# Single substitutions in a nanobody against a cystatin-C-like protein

The target was a cystatin-C-like protein from Polypteridae.

Target sequence: MASLRLSTCLLLCGVLITWCQIPGGHMPVPVDRADVKEAAKFAIDEYNKISNDKYLSILKEITKAETQVVEGVIYYMDVMIERTRCEKDQGLNSNCSYCQGQKLCHFKVLEVLWKHYTELLESQCDEIIGHWVSLL

Starting nanobody, numbered sequentially along the chain: EVQLQASGGGLVQPGGSLRLSCAASGITSIPILTSWYRQAPGKQREVVATITDKGVLFYQDSVEGRFTISRDMAKNTVYLQMNSLKPEDTAVYFCNALIDRGSAENYWGQGTQVTVSS

Backbone model:
């Protein structure tokens, strides 16, 4: 009884893993994988370059990650970022430890492996404001 | 429906030139990547040249300086100008477009034969 149920579970997981490796499909990946962290860092660095905010935003948490094999890899990541009290032009200082707010961002990052090219394809961020704040 | 129409292949002598065209229809945005691939008999398909949506150009080392990829925005067409052709350039050439439709999707054109022979 137990061995049959375990065997059935292993077969299903094996089939799903194999099909998730098909080129062109999205594959869920661990958020703590080194390349995911690097892609998230790239996305946040680019976000900081293009945003009109004078304050630096930093990584709080990667909540979801998927990859897609193309001519390289596309990373689809949901990332919690914190707006700090650091101004972008002043470098790292003690103000970088203080949070002024949070955003949930969806980032798409392209990496073209054969030429070491990386591009931020999409940056969509929403403020995380409790509905209790709207009463003001 | 997104469709890619590749054309411009043919038979040329060594040192000759050809221009391949990849016309896209049914698109609403510039592809993230548009690439020319080639496949010689008995060999793996390989990327030859790529143009990004930002206009950044990449070339395989063996063709750099001889091949030029370009885009005509008005015609939704990507070109591969192939100069100083060599027998080793003989292959079937394919265009590919990577298009963002919420998820990135690859689209392939039909192959066009390029033959470089004396």
């Amino acid at each position: 009884m137990a061995s049959l149920r375990l065997s059935t579970c292993l077969l299903l997981c094996g089939v799903l893993i194999t099909w998730c490796q098909i080129p062109g499909g999205h594959m869920p990946v661990p958020v703590d994988r080194a390349d995911v962290k690097e892609a998230a860092k790239f996305a946040i660095d680019e976000y900081n370059k293009i945003s009109n905010d004078k304050y630096l935003s930093i990584l709080k948490e990667i909540t979801k990650a998927e990859t897609q094999v193309v001519e390289g890899v596309i990373y689809y990541m949901d990332v919690m970022i914190e707006r700090t009290r650091c101004e972008k032009d002043q470098g790292l200082n003690s103000n970088c430890s203080y949070c002024q707010g949070q955003k949930l961002c969806h980032f798409k990052v392209l990496e073209v492996l054969w030429k070491h090219y990386t591009e931020l394809l999409e940056s969509q961020c929403d403020e995380i404001i409790g509905h209790w704040v709207s009463l003001l | 429906e997104v469709q890619l129409q590749a054309s411009g292949g043919g038979l040329v002598q060594p040192g000759g030139s050809l221009r391949l065209s990849c016309a896209a229809s049914g698109i609403t945005s510039i592809p993230i990547l548009t690439s020319w691939y080639r496949q010689a008999p008995g060999k793996q398909r390989e990327v030859v040249a790529t143009i990004t949506d930002k206009g950044v150009l990449f070339y395989q080392d063996s063709v750099e300086g001889r091949f030029t990829i370009s885009r005509d925005m008005a015609k939704n067409t990507v070109y591969l100008q192939m100069n100083s052709l060599k027998p080793e350039d003989t292959a079937v050439y394919f265009c590919n477009a990577l298009i963002d439709r919420g998820s990135a999707e690859n689209y392939w054109g039909q192959g066009t034969q390029v033959t470089v022979s004396s």

All structures, and every judgement of stronger, weaker or unchanged binding, came from computation rather than measurement.

## 1. Candidate D53Q

The substitution D53Q neutralized a CDR2 aspartate that lay near the like charge of target E119. Predicted affinity fell. Q53 only grazed target E119 and L121, and a salt bridge between binder D61 and target K115 disappeared. Removing the repulsion, with no firm contact in its place, was apparently not enough. The starting sequence remained the working design.

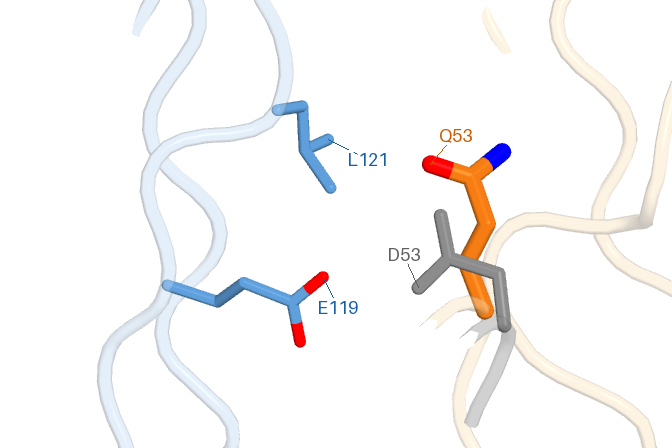
D53Q beside target E119 and L121, with the old side chain in gray, the new one in orange and target residues in blue. Here and below, any dashes link polar atoms that lie close in one sampled model; only those that persist from model to model count as bonds in the text.

## 2. Candidate D100P

In CDR3, D100 formed a salt bridge with target K108 while sitting close to the acidic E122. Replacing it with proline brought a large predicted loss, and the complex could not be modelled reliably. Proline restricts the backbone and lacks an amide hydrogen, so it may have distorted the loop.

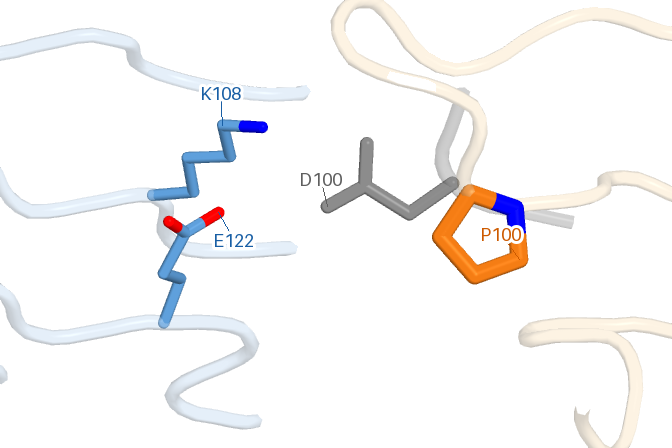
D100P with target K108 and E122.

## 3. Candidate G102Y

G102Y added an aromatic ring where the CDR3 backbone hydrogen-bonded to target K108. Predicted binding was much weaker. No dependable binding arrangement emerged, perhaps because this close approach left no room for a side chain.

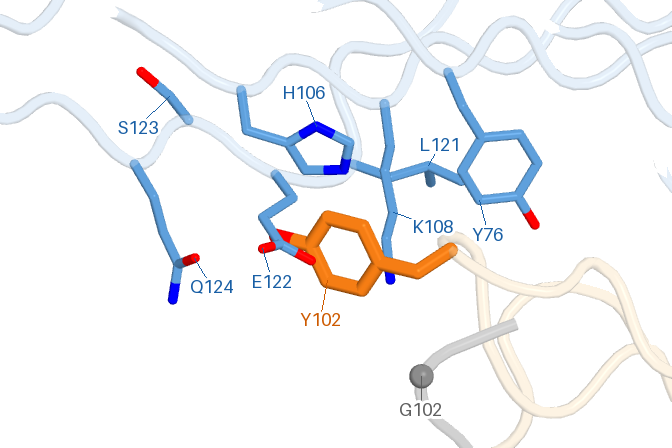
G102Y superimposed on the earlier design's pose, among target Y76, H106, K108, L121, E122, S123 and Q124.

## 4. Candidate V56I

V56, in CDR2, rested against target Y117, and isoleucine lengthened it by one carbon. The result was a predicted loss. I56 still met the same tyrosine, so the contacts did not explain the difference.

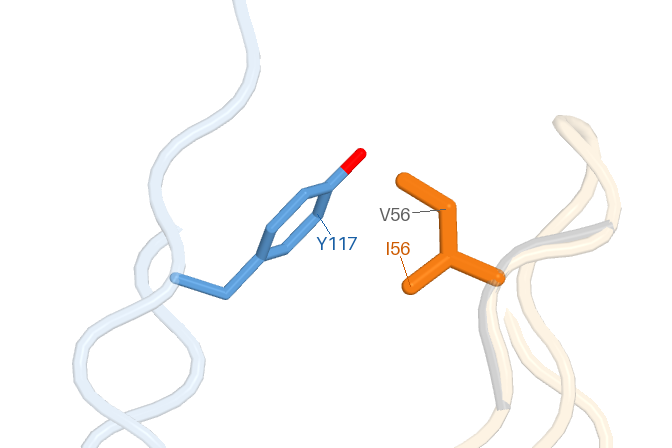
V56I next to target Y117, with the old binder superimposed on the new pose.

## 5. Candidate G102N

Asparagine, smaller than tyrosine and polar, next replaced the glycine whose backbone bonded to target K108. Predicted affinity dropped sharply, and the nanobody's placement was again uncertain. Two such different replacements faring alike suggested a need for glycine itself, either for its size or for the backbone angles it permits.

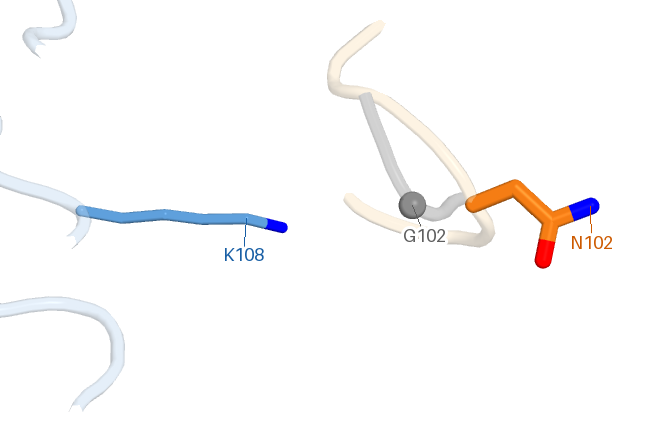
G102N with target K108.

## 6. Candidate I32Y

I32Y exchanged a branched CDR1 side chain, in contact with target L121, for a larger aromatic one. A large predicted loss followed. Without a trustworthy model of the complex, crowding by the ring was only a possible explanation.

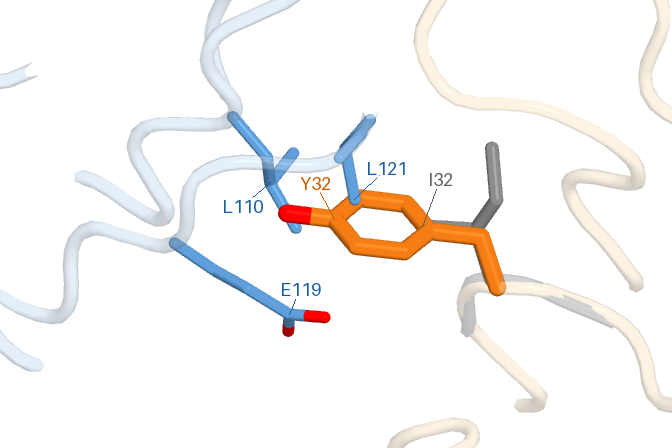
I32Y overlaid on the earlier design's pose, near target L110, E119 and L121.

## 7. Candidate D53R

D53R reversed the negative charge that CDR2 held near target E119. Predicted affinity rose. R53 formed a salt bridge with E119, turning a repulsion into an attraction, which probably explained why arginine helped where neutral glutamine had not. This candidate became the working design.

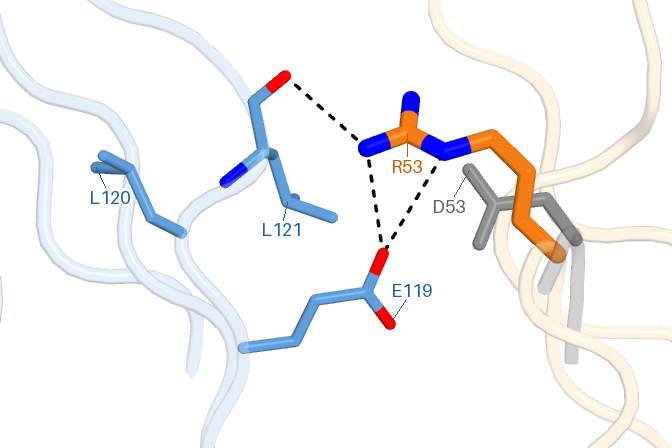
D53R alongside target E119, L120 and L121.

## 8. Candidate L33G

L33G removed the CDR1 side chain that lay against target E71, L110 and V112. Predicted binding weakened greatly. G33 made no lasting contact, binder S35 and T50 lost their hydrogen bonds to target E71, and binder V47 parted from target W114. A new hydrogen bond from binder Y37 to E71 did not compensate. The leucine seemed both to cover a nonpolar patch and to keep nearby contacts aligned.

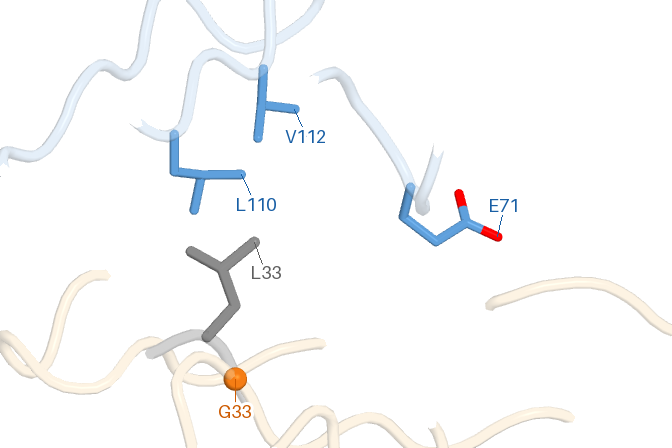
L33G with target E71, L110 and V112.

## 9. Candidate T50K

T50 of CDR2 touched target E71 and hydrogen-bonded to it. With lysine in its place, predicted affinity fell steeply. K50 did form a salt bridge with E71 and reached target W114, while binder Y37 and T52 gained hydrogen bonds to target E71 and Y117, respectively. However, binder L33 lost its hold on target E71, L110 and V112. The long side chain probably disrupted packing that mattered more than the new charge pair.

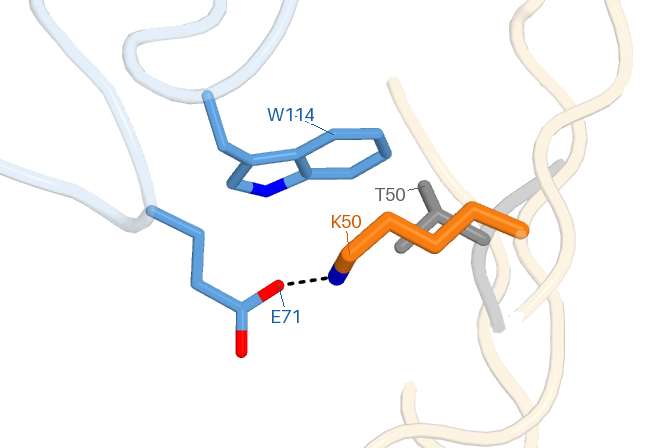
T50K with target E71 and W114.

## 10. Candidate L98S

L98S put a small polar residue where a CDR3 leucine leaned on target V70. The predicted loss was large. S98 still touched V70, and binder V47 gained contact with target E71, so the contacts alone gave little explanation. Serine may simply have buried too little nonpolar surface.

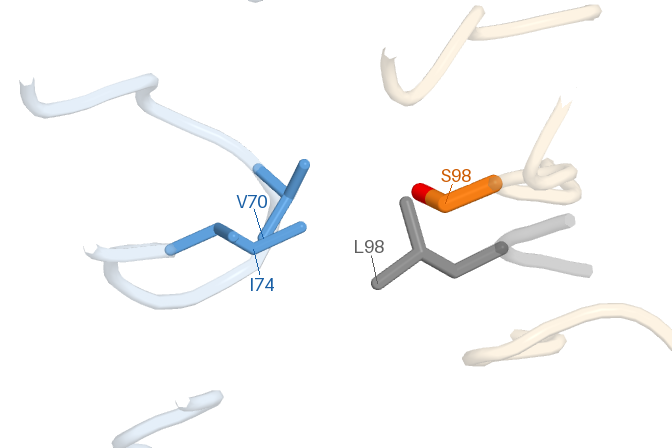
L98S near target V70 and I74.

## 11. Candidate I32G

I32G stripped away the CDR1 side chain that met target L121. Predicted binding was far weaker, and no reliable complex was obtained. Taken with I32Y, this suggested that the position suited a medium-sized aliphatic residue, whether for touching the target or for shaping the loop.

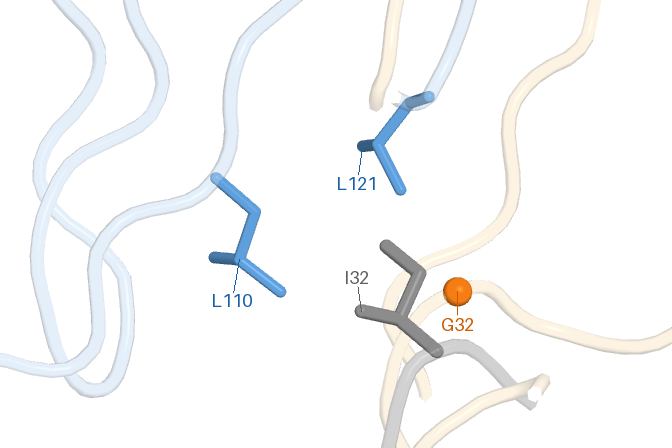
I32G with target L110 and L121.

## 12. Candidate D100L

D100L placed a nonpolar residue at the CDR3 position that paired with target K108 and lay near E122. It produced a predicted gain. L100 nestled against target K108 and L121, and the clash of charges with E122 was gone. Those changes apparently outweighed the lost salt bridge, which also pointed to the backbone as the problem with proline. The working design now carried D53R and D100L.

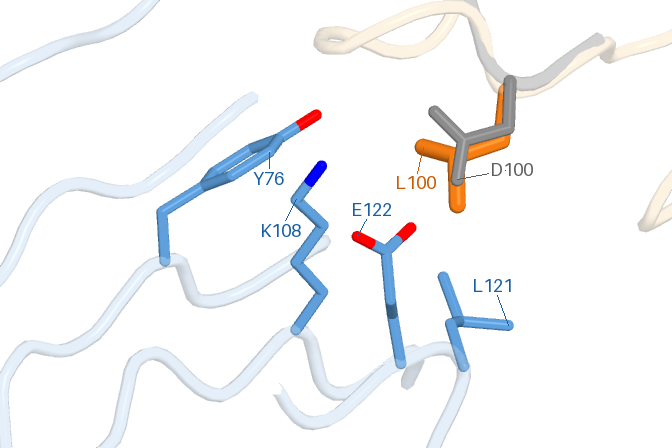
D100L among target Y76, K108, L121 and E122.

## 13. Candidate L98W

Tryptophan replaced the CDR3 leucine that contacted target V70. Predicted affinity was essentially unchanged. W98 kept that contact, and binder Y37 and T52 gained hydrogen bonds to target E71 and Y117, respectively. Meanwhile, binder L33 lost target V112, and binder V47 and F58 lost target W114. These shifts may have cancelled out, and L98 was retained.

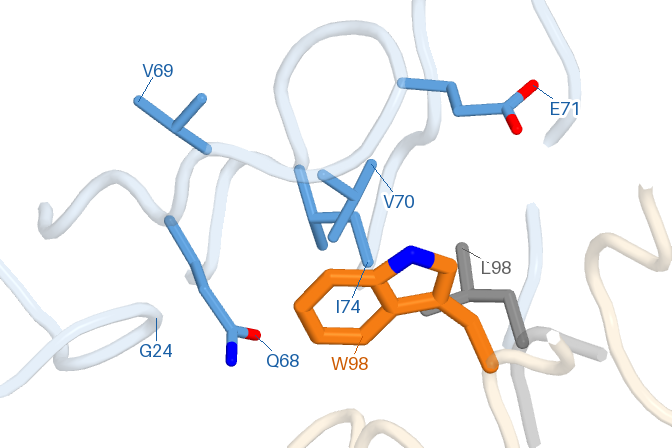
L98W with target G24, Q68, V69, V70, E71 and I74.

## 14. Candidate F58M

In the working design, F58 of CDR2 lay against target V112, W114, K115 and Y117. Substituting methionine left predicted binding about the same. M58 reached all of those residues, suggesting that nonpolar bulk mattered more here than aromaticity. The working design kept F58.

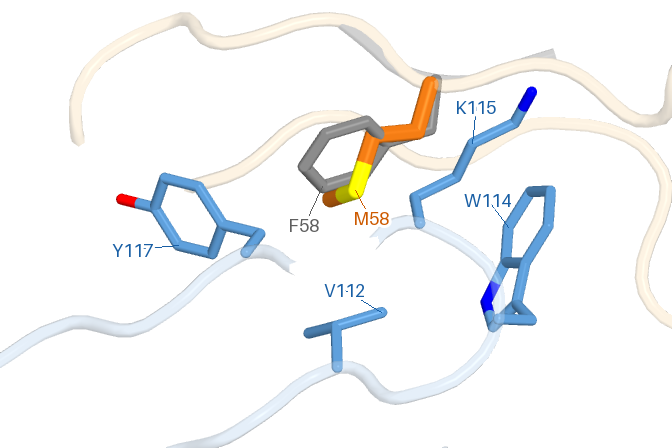
F58M against target V112, W114, K115 and Y117.

## 15. Candidate L98Y

L98Y offered target V70 a phenolic ring in place of the CDR3 leucine. There was no clear predicted gain or loss. Y98 maintained the contact, although binder L33 again lost touch with target V112. Given the serine and tryptophan results, the position seemed to need a sizeable nonpolar surface but to gain nothing beyond leucine, which stayed.

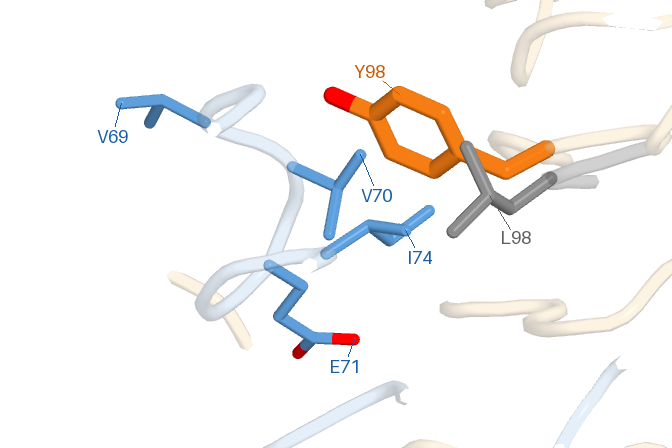
L98Y beside target V69, V70, E71 and I74.

## 16. Candidate T50R

T50R introduced arginine at the CDR2 threonine that touched and hydrogen-bonded to target E71. Predicted affinity declined. R50 formed a salt bridge with E71 and contacted target W114, and binder Y37 gained a hydrogen bond to E71. Yet binder S35 lost its own bond to E71, and binder L33 separated from target L110 and V112. As with lysine, the charge pair appeared to come at the expense of neighboring packing.

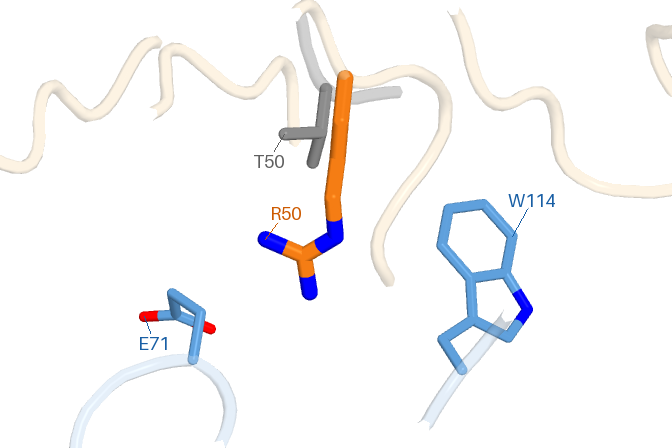
T50R with target E71 and W114.

## 17. Candidate R53L

R53L put leucine in place of the CDR2 arginine, which in the working design formed a salt bridge with target E119, touched L121 and hydrogen-bonded to its backbone. Predicted binding became much weaker. L53 merely brushed E119. Binder L33 and T50 no longer pressed against target E71, although binder Y37 now touched it and hydrogen-bonded to it. The arginine's polar interactions, which leucine cannot make, were the likely missing ingredient, and R53 was kept.

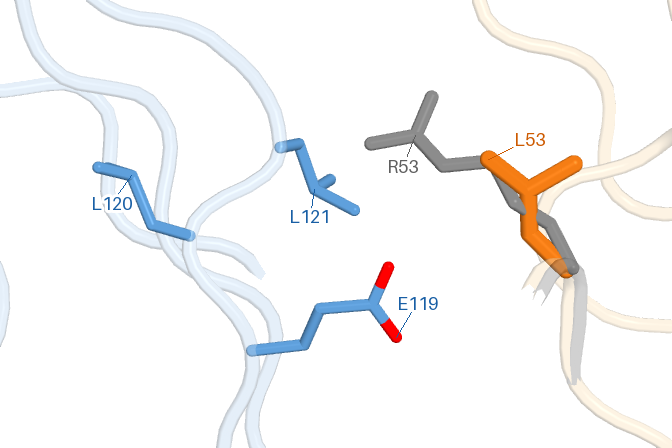
R53L near target E119, L120 and L121.

## The final design

The best design overall combined D53R and D100L. Its predicted binding was much stronger than that of the starting nanobody, and its interface was modelled with confidence.

Final sequence: EVQLQASGGGLVQPGGSLRLSCAASGITSIPILTSWYRQAPGKQREVVATITRKGVLFYQDSVEGRFTISRDMAKNTVYLQMNSLKPEDTAVYFCNALILRGSAENYWGQGTQVTVSS

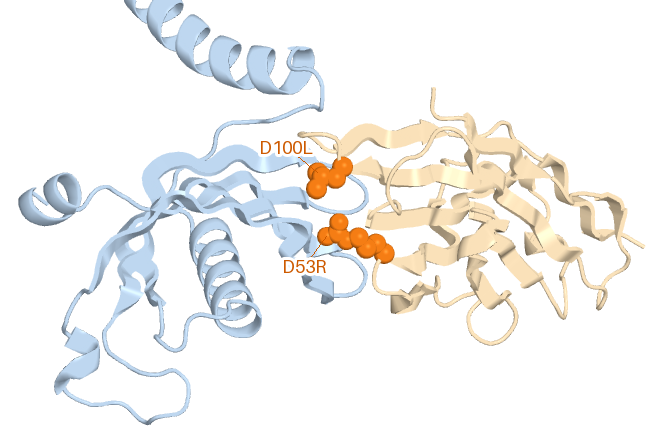
The whole final complex, with the target in pale blue, the binder in pale orange and the side chains that differ from the start as orange spheres.

## What the predictions favored against this target

Both predicted gains came where a binder aspartate had sat near a target glutamate. At position 53 the predictions favored arginine, which paired with target E119, over acidic or neutral residues. At position 100 they favored leucine against target K108 and L121, even at the cost of a salt bridge.

Nonpolar side chains carried much of the remaining interface. The predictions favored I32 against target L121, L33 over target L110 and V112, and valine rather than isoleucine at position 56 beside target Y117. They allowed more latitude elsewhere, accepting phenylalanine or methionine at position 58 near target W114, and leucine, tyrosine or tryptophan at position 98 against target V70.

Target E71 was best served by short hydrogen-bonding residues, with binder T50 working alongside S35. In CDR3 the predictions favored glycine at position 102, bonded through its backbone to target K108. Binder S103 and A104 added hydrogen bonds to target H26 and to Q68 and Y76, respectively, although neither was varied, nor was S35.

The predictions argued against long basic residues at position 50, proline at 100, added side chains at 102, tyrosine at 32, and cutting back the nonpolar residues at 32, 33 or 98. A new salt bridge was favored only where it left the surrounding packing intact.